# Nanobody design against a Methanospirillum DUF3467 domain-containing protein

The target is a DUF3467 domain-containing protein from Methanospirillum.

Target sequence: MATCTQGIFRYTFHVDPKPDSNFIQFLVNTKMATTYTIGPLTFFRVDTSSSLSIQGMVHDPDIIISTRFSVEDVKEFLSTLYSEYEDNINESGMDEPPGR

Starting nanobody, numbered sequentially along the chain: QVQLVESGGGSVQAGGSLRLSCAASGNVRSIDVMGWFRQAPGKEREGVAALWIGNGFTYYADSVKGRFTVSLDNAKNTVYLQMNSLKPEDTALYYCAAFELEPVGPRHYQVSNSYWGQGTQVTVSA

This is the structural model for those sequences.
Amino acid sequence: MATCTQGIFRYTFHVDPKPDSNFIQFLVNTKMATTYTIGPLTFFRVDTSSSLSIQGMVHDPDIIISTRFSVEDVKEFLSTLYSEYEDNINESGMDEPPGR
Amino acid sequence: QVQLVESGGGSVQAGGSLRLSCAASGNVRSIDVMGWFRQAPGKEREGVAALWIGNGFTYYADSVKGRFTVSLDNAKNTVYLQMNSLKPEDTALYYCAAFELEPVGPRHYQVSNSYWGQGTQVTVSA
Repeated sequence: MATCTQGIFRYTFHVDPKPDSNFIQFLVNTKMATTYTIGPLTFFRVDTSSSLSIQGMVHDPDIIISTRFSVEDVKEFLSTLYSEYEDNINESGMDEPPGR
Repeated sequence: QVQLVESGGGSVQAGGSLRLSCAASGNVRSIDVMGWFRQAPGKEREGVAALWIGNGFTYYADSVKGRFTVSLDNAKNTVYLQMNSLKPEDTALYYCAAFELEPVGPRHYQVSNSYWGQGTQVTVSA
């Protein structure tokens, strides 16, 4: 689902696997993610120099991407991001998420 | 140093709408997150919606996603909660809250101070 304000789109993407501690650590290490803890909830945010931001909450599969880019460009960005994440897991020997 | 005053509560039939307002005064520039919480009789207080002031990130509890919208009017230092498609289970005392965040590690933040309004009652009848 997307909304638009003055040429800035806010897309909501349902991602699988949902963000977990490994994914957040990958974003912290490789994309300079910032995290916020409010009670039992942990939120994360990435701001890129390409006028694209990612926002979400740990364990919530719905992430928000704000950008001037089209939905097709955002889908390509997400595909690339998850490919980078898979490569990071394989190279680092990082454990699989629980239940795998 | 931050005062929050809620308004807009009331009674409405199921399917109806209400808009809550929370006017902030005092040192409002210190606030990083504003949100809405609710507490029904005999239940624990729960988070409903939140908004990050600086970047516009919003959060909604699963039970209200698609029905409630949180927004900010910077000129009036006022946060709103638009509640649509109200259900009897939305009946509760609704509190506005404001949070200051502090760093506790590299790019990791947590609540350092919180401010609360006195609450406004919302009653939804069948």

All structures and binding outcomes described here are computed rather than measured.

## 1. Position 101 in CDR3

The replacement p.Leu101Val is predicted to diminish binding. The binder's Leu101 rests against target Tyr36, whereas the valine mutant cannot be placed on the target with confidence. Valine is shorter and branches nearer the backbone, so it may lack the reach for that ring. The starting design remains the baseline.

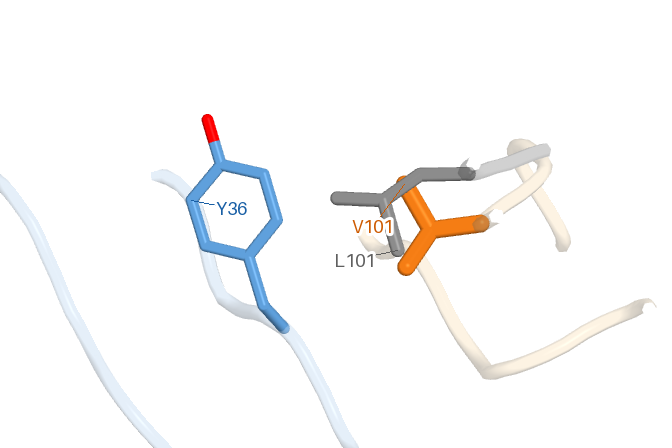
Close-up of p.Leu101Val beside target Tyr36, with the old side chain in gray, the new one in orange and target residues in blue. Throughout, dashed lines are the polar contacts of just the one model drawn; some don't hold up in repeat predictions, and the text doesn't count them.

## 2. Position 107 in CDR3

With p.Arg107Asn, predicted binding is much weaker. The binder's arginine hydrogen-bonds to the backbone of target Val28 and Ala33, lies along Met32 and Thr34, and pairs its main chain with Thr35. Asparagine is probably too short to span this stretch, and no reliable binding mode emerges. Arg107 stays.

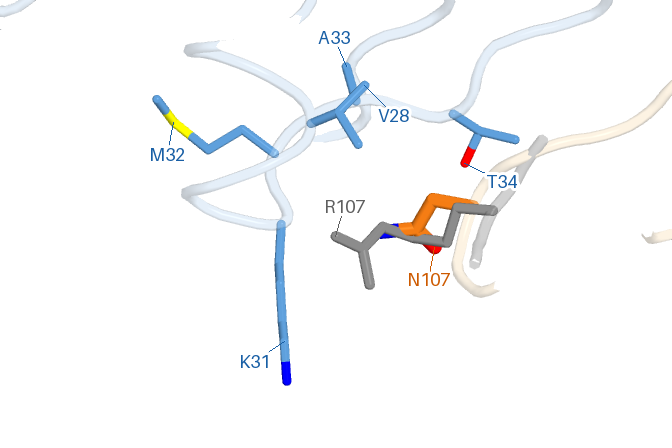
The p.Arg107Asn site with target Val28 and Lys31 through Thr34.

## 3. Position 111 in CDR3

The modelled interface improves with p.Val111Glu. Valine offers a nonpolar contact with target Ile38. Glutamate instead hydrogen-bonds to the backbone of target Gly39, while its own main chain pairs with Thr37, plausibly extending CDR3's hold on the target strand.

Elsewhere, binder Leu101 gains target Ile38, and His108 gains Val28 but loses its bond to Thr37. Binder Asn55 and Tyr59 let go of target Arg45 and Leu41, respectively. This mutant becomes the baseline.

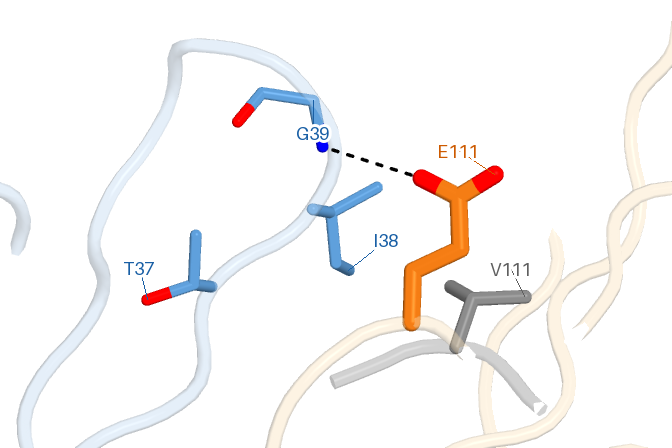
The p.Val111Glu site with target Thr37, Ile38 and Gly39.

## 4. Position 52 in CDR2

Predicted binding is essentially unchanged by p.Trp52Phe. The binder's tryptophan touches target Tyr36, Ile38 and Phe43. The smaller ring gives up Ile38, and binder His108 loses target Val28. Contact with the aromatic pair seems to be what matters most at position 52. The baseline keeps Trp52.

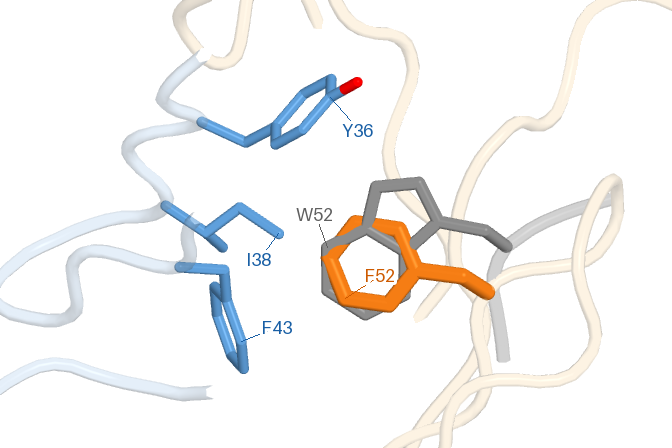
The p.Trp52Phe site with target Tyr36, Ile38 and Phe43.

## 5. Position 107 in CDR3

The replacement p.Arg107Leu is expected to reduce affinity. Leucine preserves the main-chain pairing with target Thr35 and touches Ala33, but cannot donate the side-chain hydrogen bonds that arginine makes here to the backbone of Met32 and Ala33. Nonpolar contact appears a poor substitute, and Arg107 is retained.

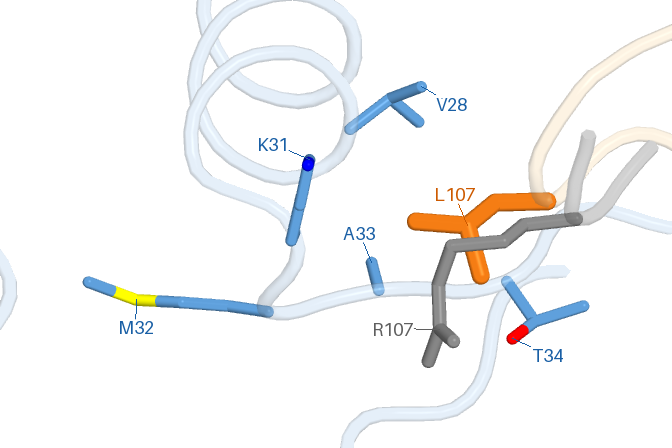
The p.Arg107Leu site with target Val28 and Lys31 through Thr34.

## 6. Position 111 in CDR3

For p.Glu111Pro, the predicted effect is strongly negative. Proline leans on target Ile38, but the bonds to Thr37 and Gly39 disappear. Lacking an amide hydrogen and restricting the backbone, it is probably ill suited to strand pairing. Binder Tyr59 also regains target Leu41, while His108 loses Val28. Glu111 stays.

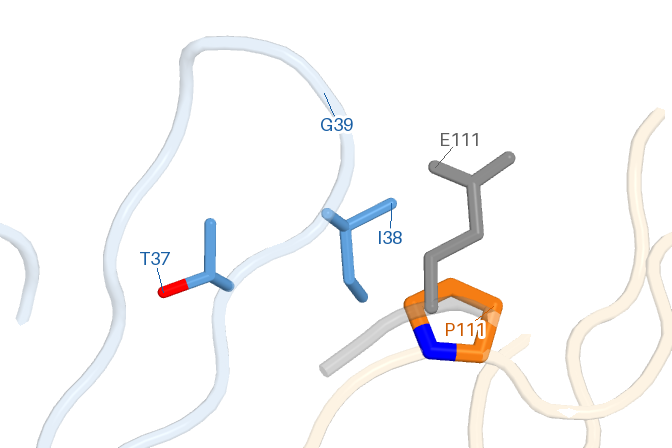
The p.Glu111Pro site with target Thr37, Ile38 and Gly39.

## 7. Position 52 in CDR2

Predicted binding is weaker with p.Trp52Tyr. The new ring keeps target Tyr36 but loses both Ile38 and Phe43. Since phenylalanine is tolerated, the likely culprit is the hydroxyl, which may be hard to accommodate on this nonpolar patch. The baseline is unchanged.

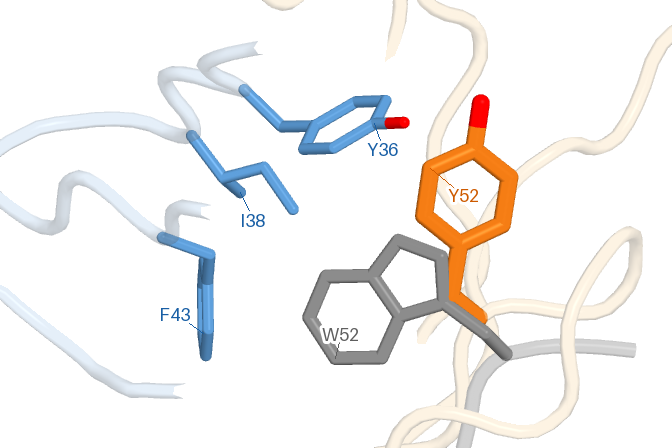
The p.Trp52Tyr site with target Tyr36, Ile38 and Phe43.

## 8. Positions 57, 59 and 101

The modelled interface deteriorates sharply with p.Phe57Pro + p.Tyr59Glu + p.Leu101Phe. In CDR2, Pro57 keeps target Gln55 but loses Phe43 and Gly56. Glu59 trades target Phe43 and Met57 for a hydrogen bond to Gln55, and brings negative charge near Asp60. In CDR3, Phe101 retains leucine's partners.

Binder Arg107 adds a main-chain bond to target Thr35, but Val33 loses Ile38 and Lys65 loses its salt bridge to Asp60. Reduced packing and charge repulsion could both contribute, though no replacement can be singled out. None is kept.

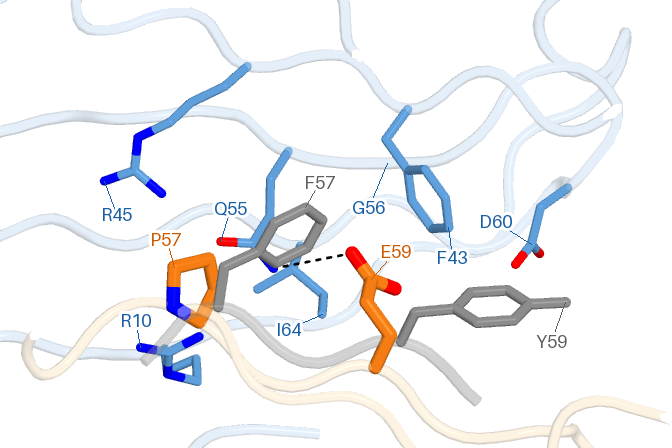
The p.Phe57Pro + p.Tyr59Glu sites with target residues including Phe43, Gln55, Gly56 and Asp60.

## 9. Positions 50, 52 and 59 in CDR2

The combination p.Ala50Val + p.Trp52Phe + p.Tyr59Lys is predicted to boost binding. Val50 reaches target Phe43, where alanine makes no lasting contact, and Phe52 holds Tyr36 and Phe43 without Ile38. Lys59 keeps tyrosine's contacts with target Phe43 and Met57 and adds Gly56. It also forms a salt bridge with target Asp60 and a hydrogen bond to the backbone of target Asp62. Binder Phe57 loses Phe43.

Because p.Trp52Phe alone is neutral, the gain probably involves Val50, Lys59 or both. All three replacements enter the baseline.

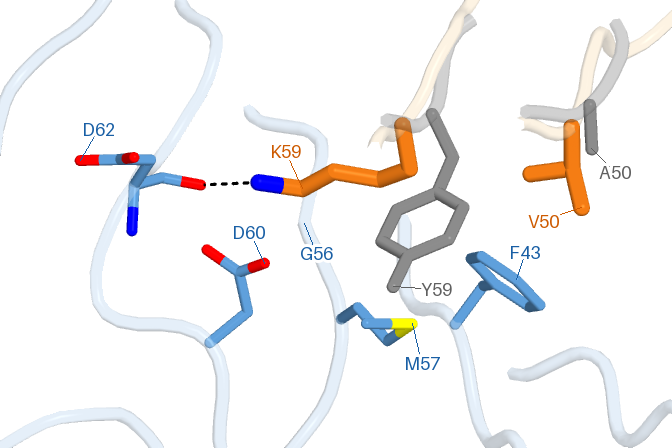
The p.Ala50Val + p.Tyr59Lys sites with target Phe43, Gly56, Met57, Asp60 and Asp62.

## 10. Positions 99, 108 and 109 in CDR3

With p.Phe99Gly + p.His108Asn + p.Tyr109Phe, predicted binding is far weaker. The nanobody adopts a different pose. Gly99 only grazes target Ile38, which phenylalanine rests against, and neither Asn108 nor Phe109 holds a stable contact. Gone are His108's bond to target Thr35, Tyr109's contacts with Thr34 and Tyr36, and its main-chain pairing with Thr35 and Thr37. The individual contributions cannot be separated, and the baseline stands.

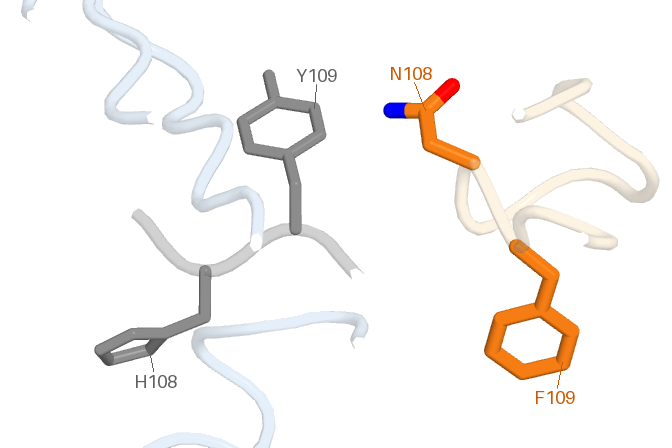
The p.His108Asn + p.Tyr109Phe sites, with the old binder laid onto the new pose and no target residue close enough to draw.

## 11. Positions 52, 55 and 59 in CDR2

The predicted effect of p.Phe52Ile + p.Asn55His + p.Lys59Arg is negative. Ile52 keeps target Phe43 but loses Tyr36. His55 rests against target Arg45, giving up asparagine's hydrogen bonds to Arg10 and Gln55. Arg59 preserves lysine's polar bonds and the Phe43 contact, yet no longer lies against target Gly56, Met57 or Asp60.

Binder Phe57 gains target Phe43, Glu111 gains Ile38, and binder Asp62 is no longer near the like-charged target Asp60. These gains apparently fall short of the combined losses, so nothing carries forward.

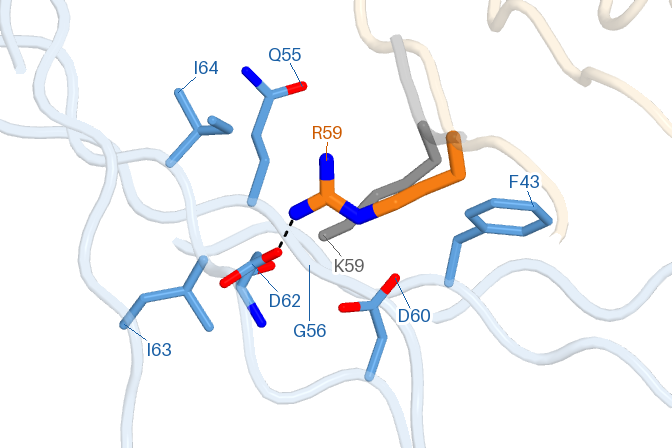
The p.Lys59Arg site with target residues including Phe43, Gly56, Asp60 and Asp62.

## 12. Position 52 in CDR2

The replacement p.Phe52Arg is expected to reduce affinity greatly. Arginine still touches target Tyr36, but loses Phe43 and places positive charge near Arg45. The pose shifts, with binder Lys59 losing target Gly56 and Met57, and Leu101 losing Ile38. Repulsion and poorer nonpolar contact are both plausible causes. Phe52 stays.

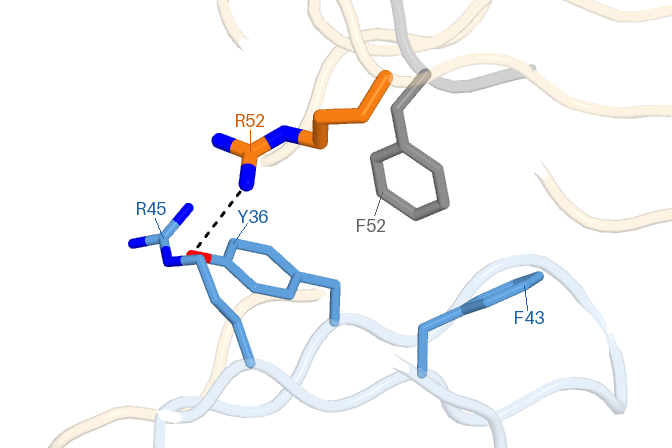
The p.Phe52Arg site with target Tyr36, Phe43 and Arg45.

## 13. Position 101 in CDR3

On its own, p.Leu101Phe leaves predicted binding about the same. Both side chains reach target Tyr36 and Ile38, suggesting that leucine is already large enough. Binder Arg107 moves from target Met32 to Lys31, Glu111 gains Ile38, and Lys59 loses target Gly56. Leu101 is retained.

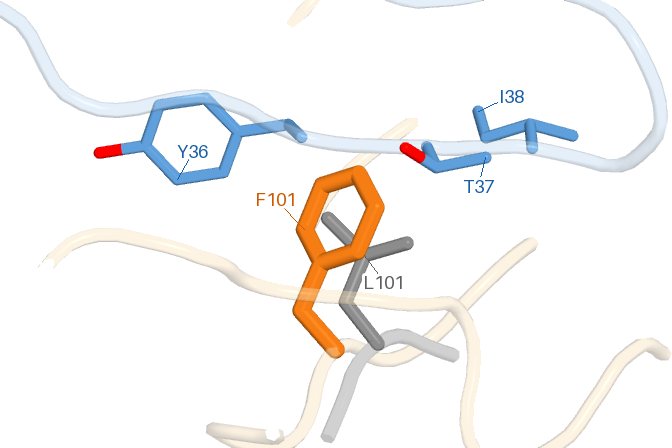
The p.Leu101Phe site with target Tyr36, Thr37 and Ile38.

## 14. Position 56 in CDR2

The predicted effect of p.Gly56Ile is neutral. The binder's glycine only brushes target Arg10, while isoleucine hydrogen-bonds to it through the main chain. The added side chain finds no partner of its own, which may explain the lack of benefit. The baseline keeps glycine.

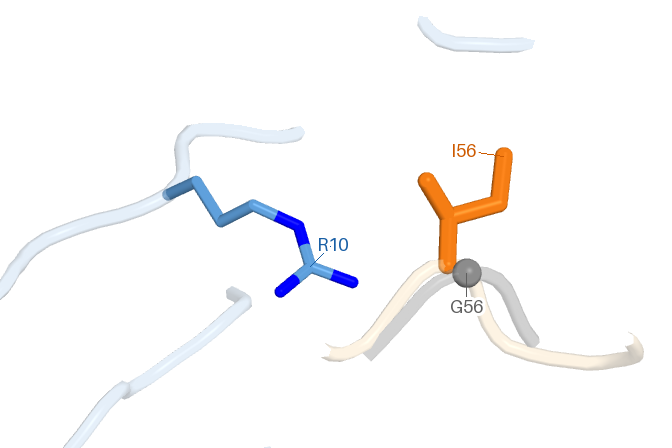
The p.Gly56Ile site with target Arg10.

## 15. Position 107 in CDR3

The modelled interface deteriorates with p.Arg107Phe. The ring meets target Lys31 and the main chain still pairs with Thr35, but the contacts with Met32 and Thr34 and the bond to Ala33's backbone are lost. Together with the asparagine and leucine mutants, this suggests a need for both length and hydrogen-bond donors. Arg107 stays.

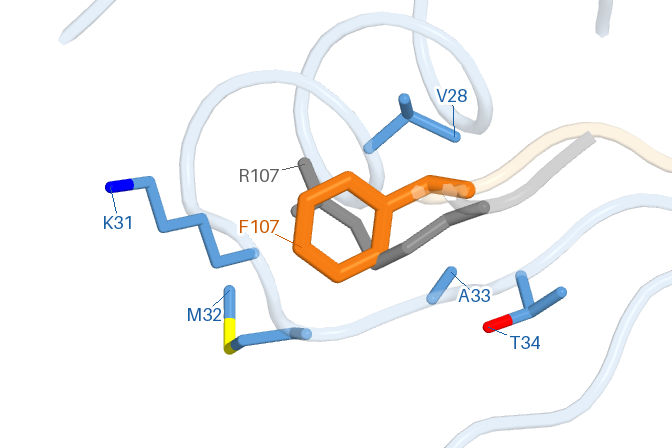
The p.Arg107Phe site with target Val28 and Lys31 through Thr34.

## 16. Position 52 in CDR2

The replacement p.Phe52Tyr is predicted to diminish binding substantially. Tyrosine loses target Phe43 and scarcely meets Tyr36, although binder Phe57 regains Phe43. With only a hydroxyl added, this strengthens the inference that the patch disfavors a polar ring tip. The baseline is unchanged.

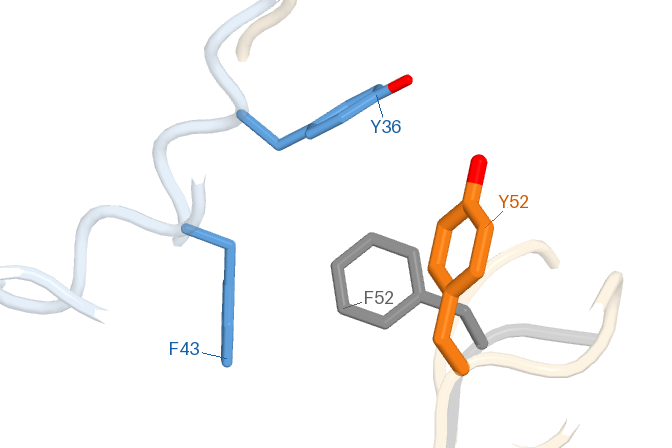
The p.Phe52Tyr site with target Tyr36 and Phe43.

## 17. Position 55 in CDR2

Predicted binding is stronger with p.Asn55Asp. Aspartate keeps the hydrogen bond to target Gln55 and exchanges the main-chain bond to Arg10 for a salt bridge with Arg45. The two side chains are nearly identical in shape, so the complementary charge is the likely source of the gain. This mutant becomes the baseline.

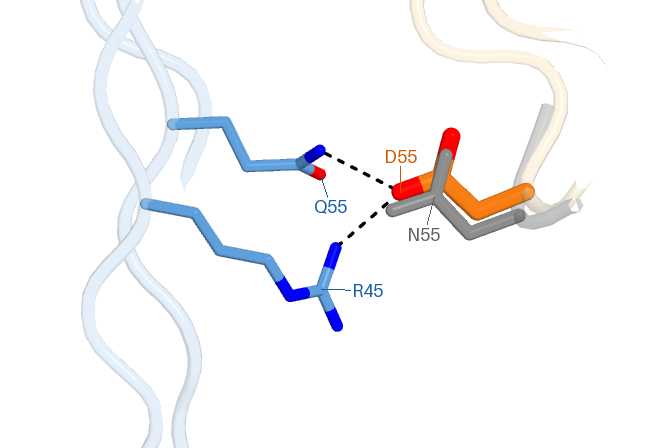
The p.Asn55Asp site with target Arg45 and Gln55.

## 18. Position 109 in CDR3

Expected affinity holds roughly steady with p.Tyr109Ile. Like tyrosine, isoleucine lies against target Thr34 and Tyr36 and pairs its main chain with Thr35 and Thr37. Binder Leu101 loses target Tyr36, and Arg107 loses Thr34. Strand pairing and nonpolar contact seem to matter more at position 109 than an aromatic ring. Tyr109 is retained.

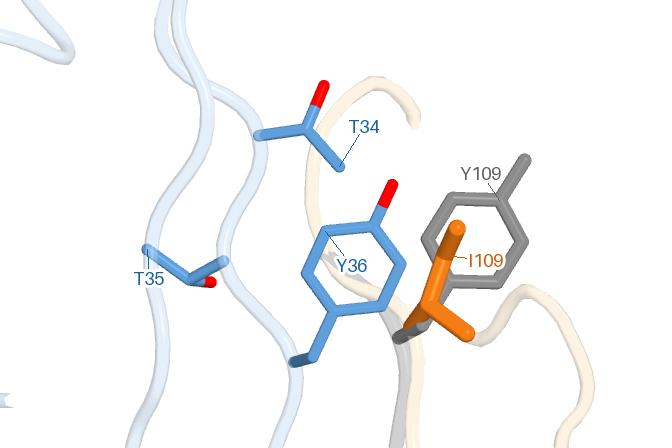
The p.Tyr109Ile site with target Thr34, Thr35 and Tyr36.

## 19. Positions 55, 56 and 57 in CDR2

The combination p.Asp55Asn + p.Gly56Ile + p.Phe57Val is expected to reduce affinity. Asn55 keeps the bond to target Gln55 but forfeits the Arg45 salt bridge, and both it and Ile56 bond to Arg10 through their main chains. Val57 retains target Gln55 while losing Gly56 and Ile64. Binder Lys59 loses target Met57, and Arg107 regains a bond to Ala33's backbone.

Reversing the favorable change at position 55 probably contributes, while p.Gly56Ile alone is neutral on the earlier baseline. Valine's share is unresolved. None is kept.

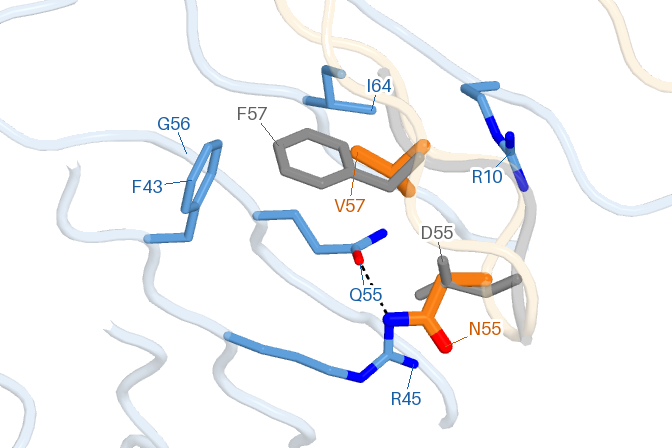
The p.Asp55Asn + p.Phe57Val sites with target residues including Arg10, Arg45, Gln55 and Ile64.

## The best design and what the predictions favor

The best design is mutant 17, carrying p.Ala50Val + p.Trp52Phe + p.Asn55Asp + p.Tyr59Lys + p.Val111Glu. Its interface is modelled with confidence, and its predicted binding is much stronger than that of the starting nanobody.

Final sequence: QVQLVESGGGSVQAGGSLRLSCAASGNVRSIDVMGWFRQAPGKEREGVAVLFIGDGFTKYADSVKGRFTVSLDNAKNTVYLQMNSLKPEDTALYYCAAFELEPVGPRHYQESNSYWGQGTQVTVSA

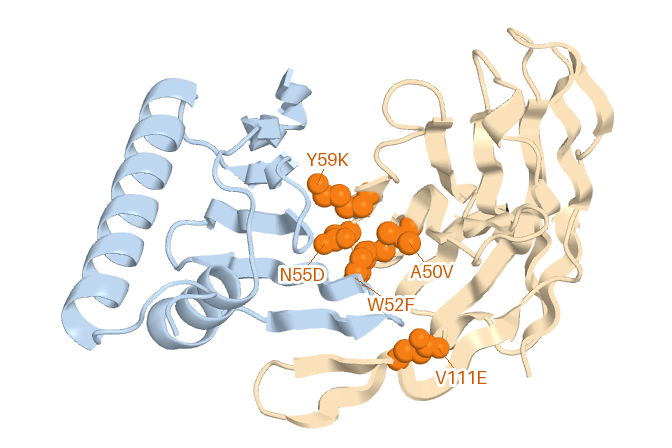
The whole final complex, with the target in pale blue, the binder in pale orange and side chains that differ from the start as orange spheres.

The predictions favor a CDR3 that pairs with the target strand at Thr35 and Thr37 through binder positions 107, 109 and 111. Arginine at 107 and glutamate at 111 add bonds to the target backbone at either end, and His108 bonds to Thr35. Position 109 accepts tyrosine or isoleucine.

Target Tyr36, Ile38 and Phe43 call for nonpolar partners: phenylalanine or tryptophan at binder position 52 and leucine or phenylalanine at 101, supported by Val33, Val50 and Phe99. Binder Phe57 covers target Gln55, Gly56 and Ile64.

Around this patch, complementary charge is favored. Binder Asp55 meets target Arg45, and Lys65 meets target Asp60 and Asp62. Binder Lys59 also pairs with Asp60, although its benefit is not isolated from that of Val50.

The predictions argue against tyrosine or arginine at binder position 52, valine at 101, asparagine, leucine or phenylalanine at 107, and proline at 111. An acidic residue at 59, facing target Asp60, also looks unfavorable, though that evidence comes only from a combined mutant.